Target, a DUF1476 domain-containing protein from Rhizobiaceae: MNALKLRANAHEIGYALDEKNQFLASARRNKRLGQWAGEMLGKSDVDAYADAVVLSGLERHNGEFAHIRRDFDSAGVGVSDEDIHSQMSNMLRDVLLEMRKV

Starting binder, a nanobody (VHH): QVQLQESGGGLVQAGGSLRLSCAASGSIDNILFMGWYRQAPGKLRELVAAIIFDELPVYADSVKGRFTISRDNAKNTVYLQMNSLKAEDTAVYYCNARGVSRGKKYNYWGQGTQVTVSS

Structure prediction before any mutation:
Amino acid sequence: MNALKLRANAHEIGYALDEKNQFLASARRNKRLGQWAGEMLGKSDVDAYADAVVLSGLERHNGEFAHIRRDFDSAGVGVSDEDIHSQMSNMLRDVLLEMRKV
Amino acid sequence: QVQLQESGGGLVQAGGSLRLSCAASGSIDNILFMGWYRQAPGKLRELVAAIIFDELPVYADSVKGRFTISRDNAKNTVYLQMNSLKAEDTAVYYCNARGVSRGKKYNYWGQGTQVTVSS
Repeated sequence: MNALKLRANAHEIGYALDEKNQFLASARRNKRLGQWAGEMLGKSDVDAYADAVVLSGLERHNGEFAHIRRDFDSAGVGVSDEDIHSQMSNMLRDVLLEMRKV
Repeated sequence: QVQLQESGGGLVQAGGSLRLSCAASGSIDNILFMGWYRQAPGKLRELVAAIIFDELPVYADSVKGRFTISRDNAKNTVYLQMNSLKAEDTAVYYCNARGVSRGKKYNYWGQGTQVTVSS
């Protein structure tokens, strides 16, 4: 087998696994983010709210943030954009640490 | 490439049930999301139900409690069990699969299957 071909195939597989992990980490982070936001909004079904936030992130870039921002504004929940982004960063770090231990 | 084969649509009376199936083939190890959208005449396509990570079902509020999404991992097939059907459920239902292949994100659609609910 050609050594160059082996390296190209390994790179492609490694790249696909990196994209898969990014997709999974983002979705898992958004579930946690939606749970947090649902609690802040006083939702009776926090898991259903979190599912809607995950779906918003799957539909468009930054959809999860826009979903929560809209609902916080509508409900008068006084959480700043900076605080939401801090939650998003902290939750992503936690998700990545959990995935790395597998 | 992922190919999606839909089945199970048809005509049913209000209050009745249908089960939709969507079989995925091709680069299926990279599918991270499978689900169903629907589009009624004159309306935008809307999410009905999806499975994320083979473990997390999500539902639109309009169908929660009436529809159940499930996946058969051995067949790489997702099912939508639709109970207590209403006239407003009339639409073309599209299977959707999302994931990553060869470093690119992908979003595949089936051709759609008609569901018609009559009174």

The site lay on target helices, where hydrophobic Phe23, Leu24, Leu55 and Leu58 sat among charged residues, including Glu19, Lys20, Arg28, Asp51 and Glu59. Numbering is sequential along each chain, not by an antibody scheme. All structures and binding effects here were computed, not measured. Each step mutated the parent, the best binder up to that point.

## Step 1: positions 57, 98 and 102

Proline 57 to arginine in CDR2, with arginine 98 to methionine and arginine 102 to leucine in CDR3, left predicted binding about unchanged, and the parent stayed. Salt bridges to target Glu59 and Glu12 disappeared, while Met98 met target Phe23, perhaps in compensation. Position 57 still only grazed target Asp51.

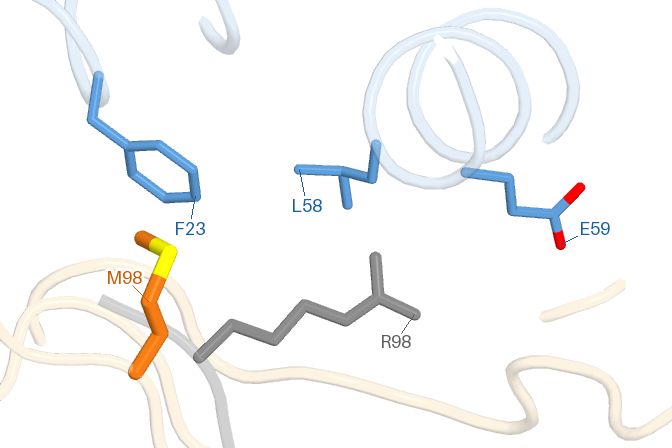
Arginine 98 (gray) to methionine (orange), with target Phe23, Leu58 and Glu59 (blue). Throughout, dashed lines are the polar contacts of just the one model drawn; a bond that most other predictions lack is treated as absent in the text.

## Step 2: position 33

Phenylalanine 33 to methionine in CDR1 was predicted to strengthen binding and was kept. Both side chains lay against target Phe23 and Leu58, so flexible methionine may simply have fitted this hydrophobic patch better than a rigid ring.

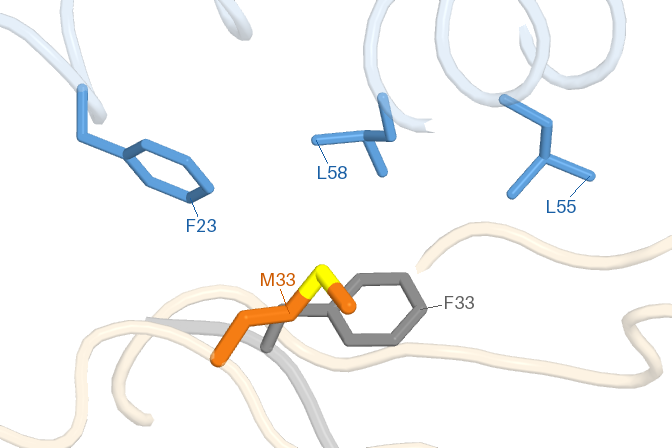
Phenylalanine 33 to methionine, with target Phe23, Leu55 and Leu58.

## Step 3: positions 33, 52 and 100

Methionine 33 to lysine, isoleucine 52 to leucine and valine 100 to lysine, one in each CDR, ranked far worse and were discarded. No reliable pose emerged. The parent's residues had touched target Phe23, Leu58 and Glu19; placing charge against the hydrophobic pair was a plausible cause, though not isolated.

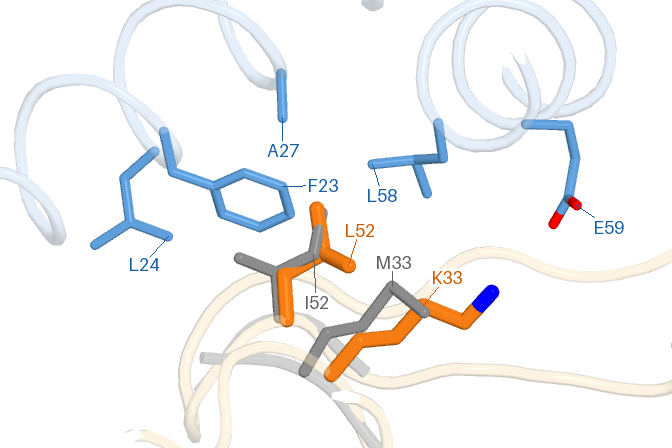
Isoleucine 52 to leucine and methionine 33 to lysine, with target Phe23, Leu24 and Leu58.

## Step 4: positions 32, 56 and 98

Leucine 32 to methionine (CDR1), leucine 56 to glutamate (CDR2) and arginine 98 to tyrosine weakened the modelled interaction and were dropped. Met32 preserved its predecessor's contacts, but Glu56 lost the packing against target Ala27 and Arg28. Tyr98 reached target Phe23, giving up the salt bridge to Glu59 and the hydrogen bond to the Leu58 backbone.

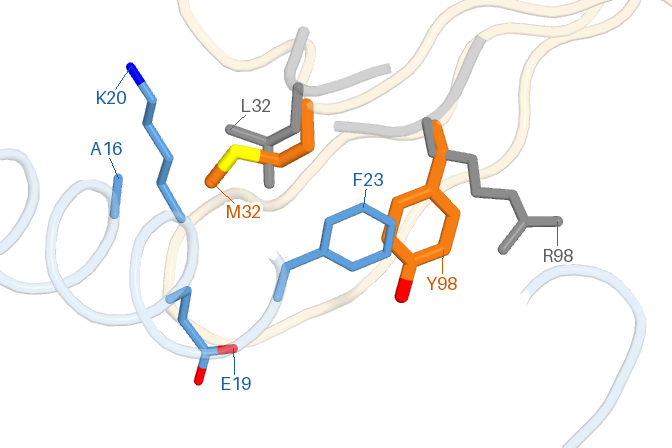
Leucine 32 to methionine and arginine 98 to tyrosine, with target Glu19, Lys20 and Phe23.

## Step 5: position 58

Valine 58 to alanine in CDR2 had a large positive predicted effect and was carried forward. Both residues contacted target Asp51, Val54 and Leu55. Binder framework Lys64 exchanged its salt bridge with target Asp47 for a hydrogen bond to that residue's backbone and contact with Asp51. The smaller side chain may have let the binder settle more comfortably against the helix.

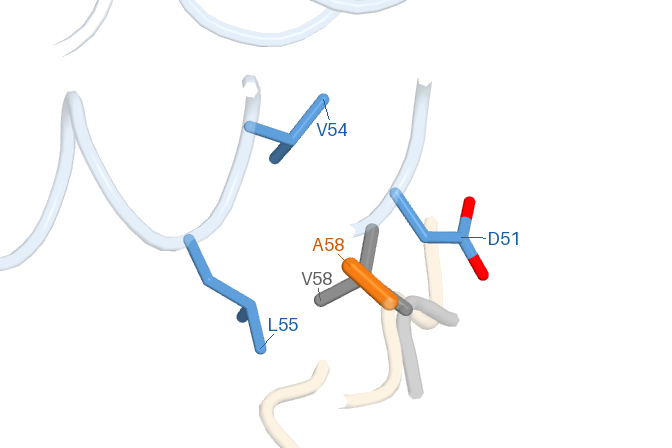
Valine 58 to alanine, with target Asp51, Val54 and Leu55.

## Step 6: position 53

Phenylalanine 53 to tryptophan in CDR2 ranked about level with the parent and was not adopted. The larger ring kept target Lys20 but lost Leu24, while binder Leu32 gained target Glu19, possibly an even trade.

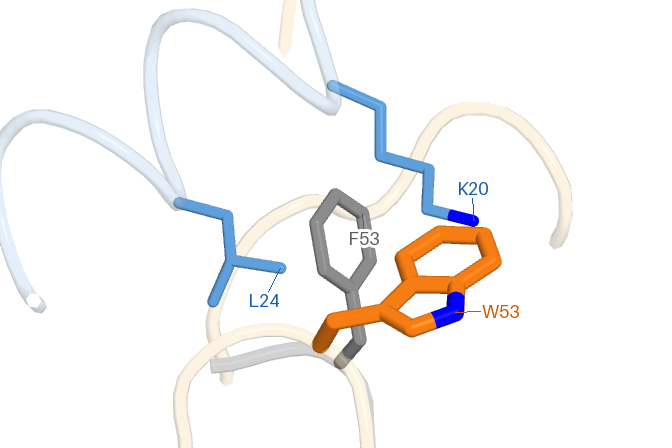
Phenylalanine 53 to tryptophan, with target Lys20 and Leu24.

## Step 7: positions 50 and 58

Alanine 50 to leucine and alanine 58 to leucine, both in CDR2, were predicted to impair binding severely and were rejected. Position 50 remained marginal, and position 58 kept only target Val54. Contacts elsewhere with target Lys20, Ala27 and Glu59 were lost, suggesting that the added bulk pushed the surfaces apart.

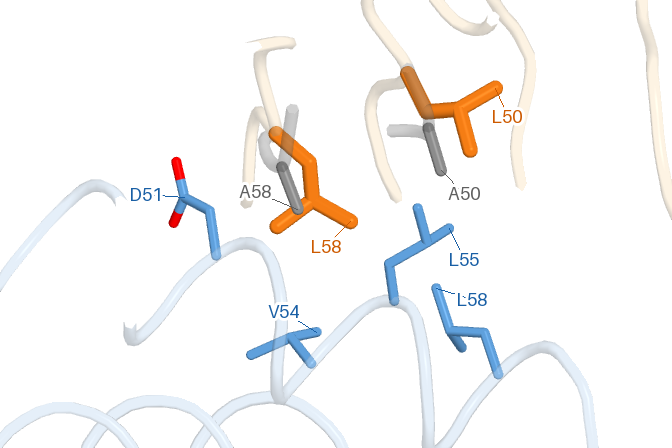
Alanine 58 to leucine and alanine 50 to leucine, with target Asp51, Val54, Leu55 and Leu58.

## Step 8: positions 33, 56 and 58

With methionine 33 to isoleucine, leucine 56 to methionine and alanine 58 to serine, the modelled interaction became much weaker, and the parent stood. All three original residues had packed against the target. The variant could not be placed with confidence, so its contacts offered no explanation.

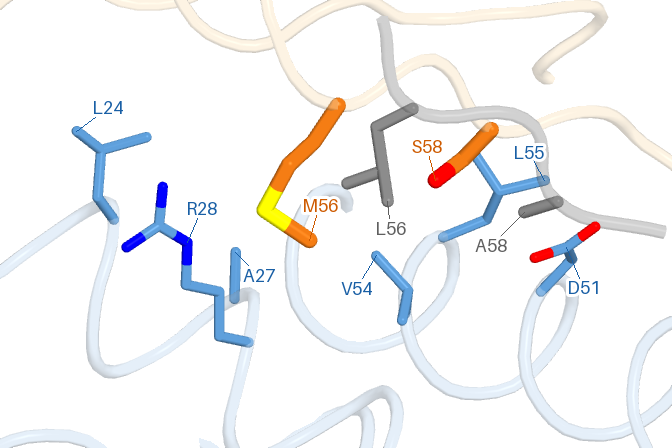
Leucine 56 to methionine and alanine 58 to serine, with target Ala27, Arg28, Val54 and Leu55.

## Step 9: position 107

Asparagine 107 to serine in CDR3 had an essentially neutral predicted effect, leaving the parent in place. Neither polar side chain made steady contact with the target.

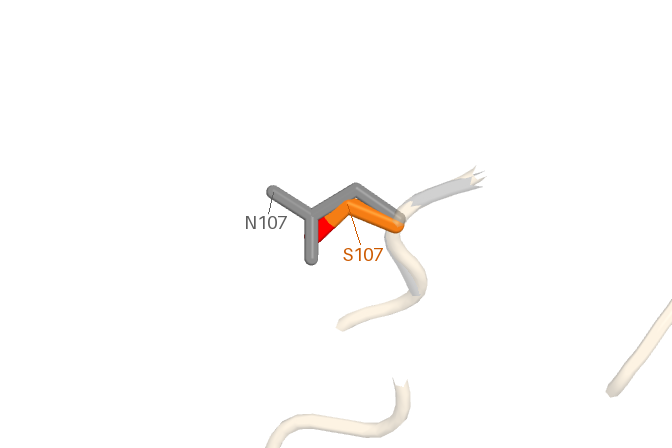
Asparagine 107 to serine, with no target residue near enough to draw.

## Step 10: positions 52, 56 and 59

Isoleucine 52 to valine, leucine 56 to glutamate and tyrosine 59 to alanine, all in CDR2, ranked far worse and were set aside. Val52 still found hydrophobic partners, but Glu56 again made no lasting contact, despite its charge complementing target Arg28. Position 59 lost its backbone hydrogen bond to target Asp51, and binder Ala58 and Lys64 also shed contacts, suggesting that this stretch had loosened.

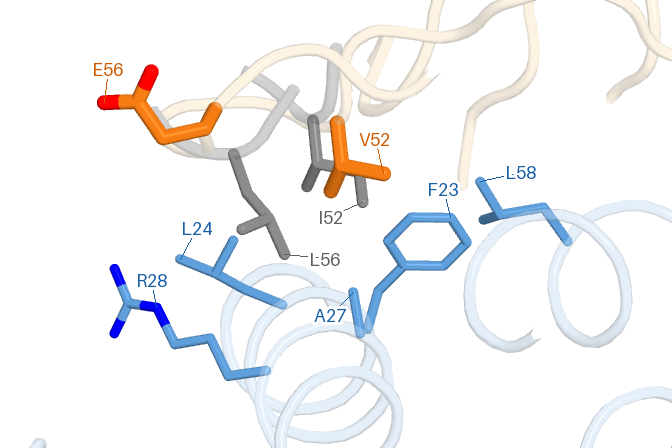
Isoleucine 52 to valine and leucine 56 to glutamate, with target Phe23, Ala27 and Arg28.

## Step 11: positions 32 and 57

Leucine 32 to tyrosine and proline 57 to isoleucine were predicted to improve binding and entered the parent. Tyr32 kept target Lys20 and Phe23, both plausible partners for an aromatic ring, while Ile57 only brushed target Lys31 and Asp51. Binder Val100 and Lys105 replaced Met33 and Ile52 against target Phe23. Neither mutation could be credited alone.

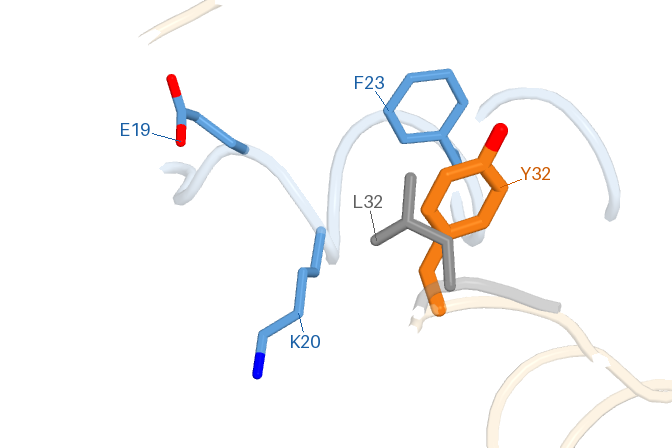
Leucine 32 to tyrosine, with target Glu19, Lys20 and Phe23.

## Step 12: positions 55, 57 and 59

Glutamate 55 to glycine, isoleucine 57 to glutamate and tyrosine 59 to tryptophan in CDR2 had a strongly negative predicted effect and were not kept. Gly55 lacked the side chain that had covered target Leu24 and formed a salt bridge with Arg28. Trp59 lost the backbone hydrogen bond to target Asp51, an acid that may also have repelled binder Glu57.

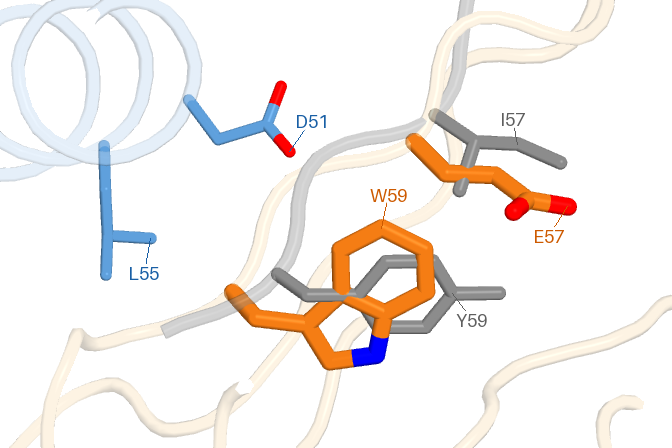
Tyrosine 59 to tryptophan and isoleucine 57 to glutamate, with target Asp51 and Leu55.

## Step 13: positions 56, 58 and 59

Leucine 56 to phenylalanine, alanine 58 to serine and tyrosine 59 to aspartate were predicted to weaken binding and were discarded. The pose shifted. Phe56 additionally reached target Lys31 and Val54, but Ser58 retained only target Leu55, and Asp59 lost the hydrogen bond to target Asp51, possibly through charge repulsion.

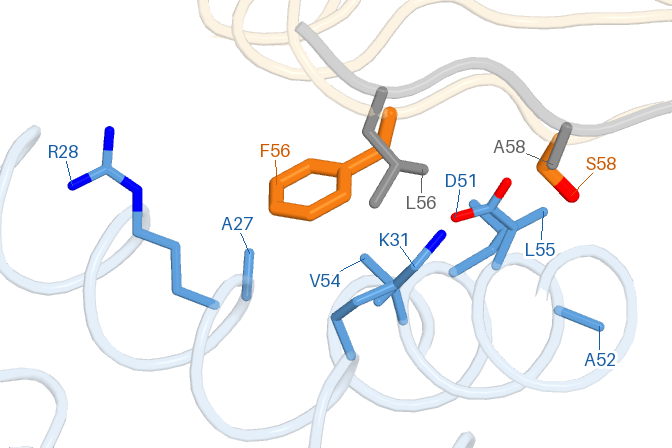
Leucine 56 to phenylalanine and alanine 58 to serine, with target Arg28, Lys31, Val54 and Leu55.

## Step 14: positions 33, 52 and 101

Methionine 33 to leucine, isoleucine 52 to alanine and serine 101 to valine (CDR3) greatly weakened the modelled interaction, so the parent remained. Leu33 and Ala52 both met target Phe23, while Val101 had no stable partner. Target Leu24 lost binder positions 52, 53 and 55, suggesting that Ile52 had helped support CDR2 there.

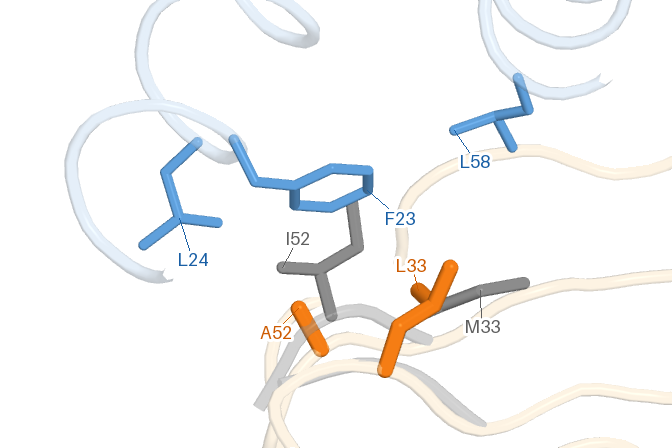
Isoleucine 52 to alanine and methionine 33 to leucine, with target Phe23, Leu24 and Leu58.

## Step 15: positions 28, 53 and 107

Isoleucine 28 to threonine (CDR1), phenylalanine 53 to leucine and asparagine 107 to serine ranked better, and all were retained. Leu53 kept target Lys20 and Leu24 and added Asn21, whereas positions 28 and 107 stayed off the interface. A better fit of the smaller leucine was plausible, but it was not tested alone.

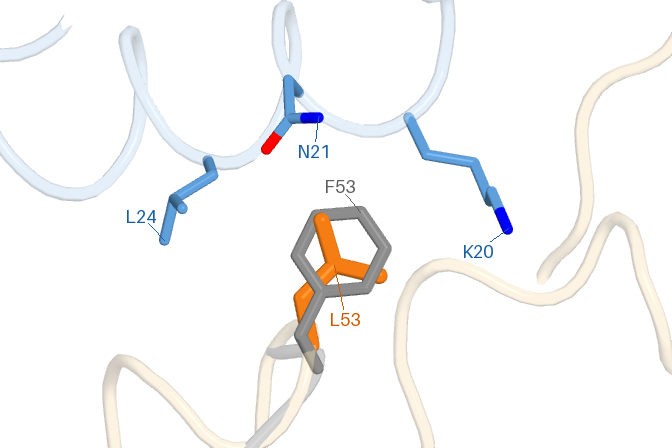
Phenylalanine 53 to leucine, with target Lys20, Asn21 and Leu24.

## Step 16: position 101

Serine 101 to tyrosine made no clear difference to predicted binding and was not taken up. Despite its larger size, tyrosine merely skimmed target Glu19, as serine had.

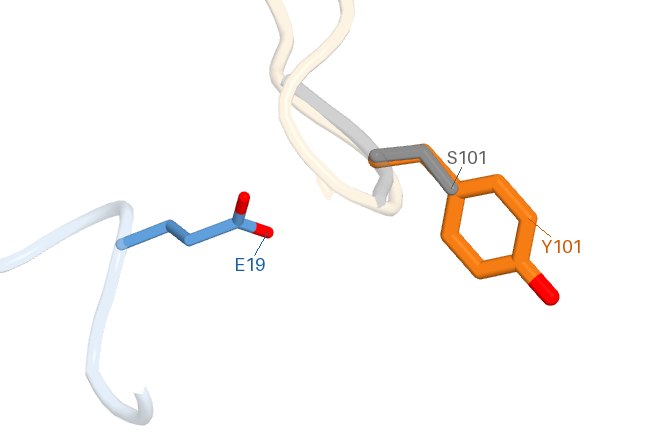
Serine 101 to tyrosine, with target Glu19.

## Final design and target preferences

The best design, from step 15, ranked far better than the start and had a confidently predicted interface: QVQLQESGGGLVQAGGSLRLSCAASGSTDNIYMMGWYRQAPGKLRELVAAIILDELIAYADSVKGRFTISRDNAKNTVYLQMNSLKAEDTAVYYCNARGVSRGKKYSYWGQGTQVTVSS

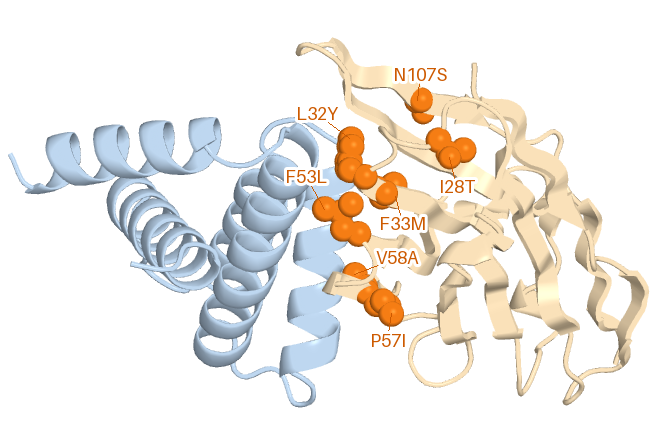
The final complex, with the target pale blue, the binder pale orange and side chains differing from the start as orange spheres.

The predictions favored closely fitted nonpolar packing along the helices: compact Ala58 against target Asp51, Val54 and Leu55; aliphatic Ile52, Leu53 and Leu56 along the target stretch from Lys20 to Arg28; and aromatic Tyr32, with Val100, at target Phe23. Methionine was preferred to phenylalanine at binder position 33, although its contacts later faded.

Polar contacts surrounded this core. Binder Glu55 paired with target Arg28, binder Lys64 and the Tyr59 backbone with target Asp51, and binder Tyr37 and Arg98 with target Glu59, although Arg98 was replaceable in one combination. Mostly on the evidence of combined mutations, the predictions disfavored bulk or polarity at binder position 58, lysine at 33, glutamate at 56, shortening of 52 or 55, and replacement of Tyr59.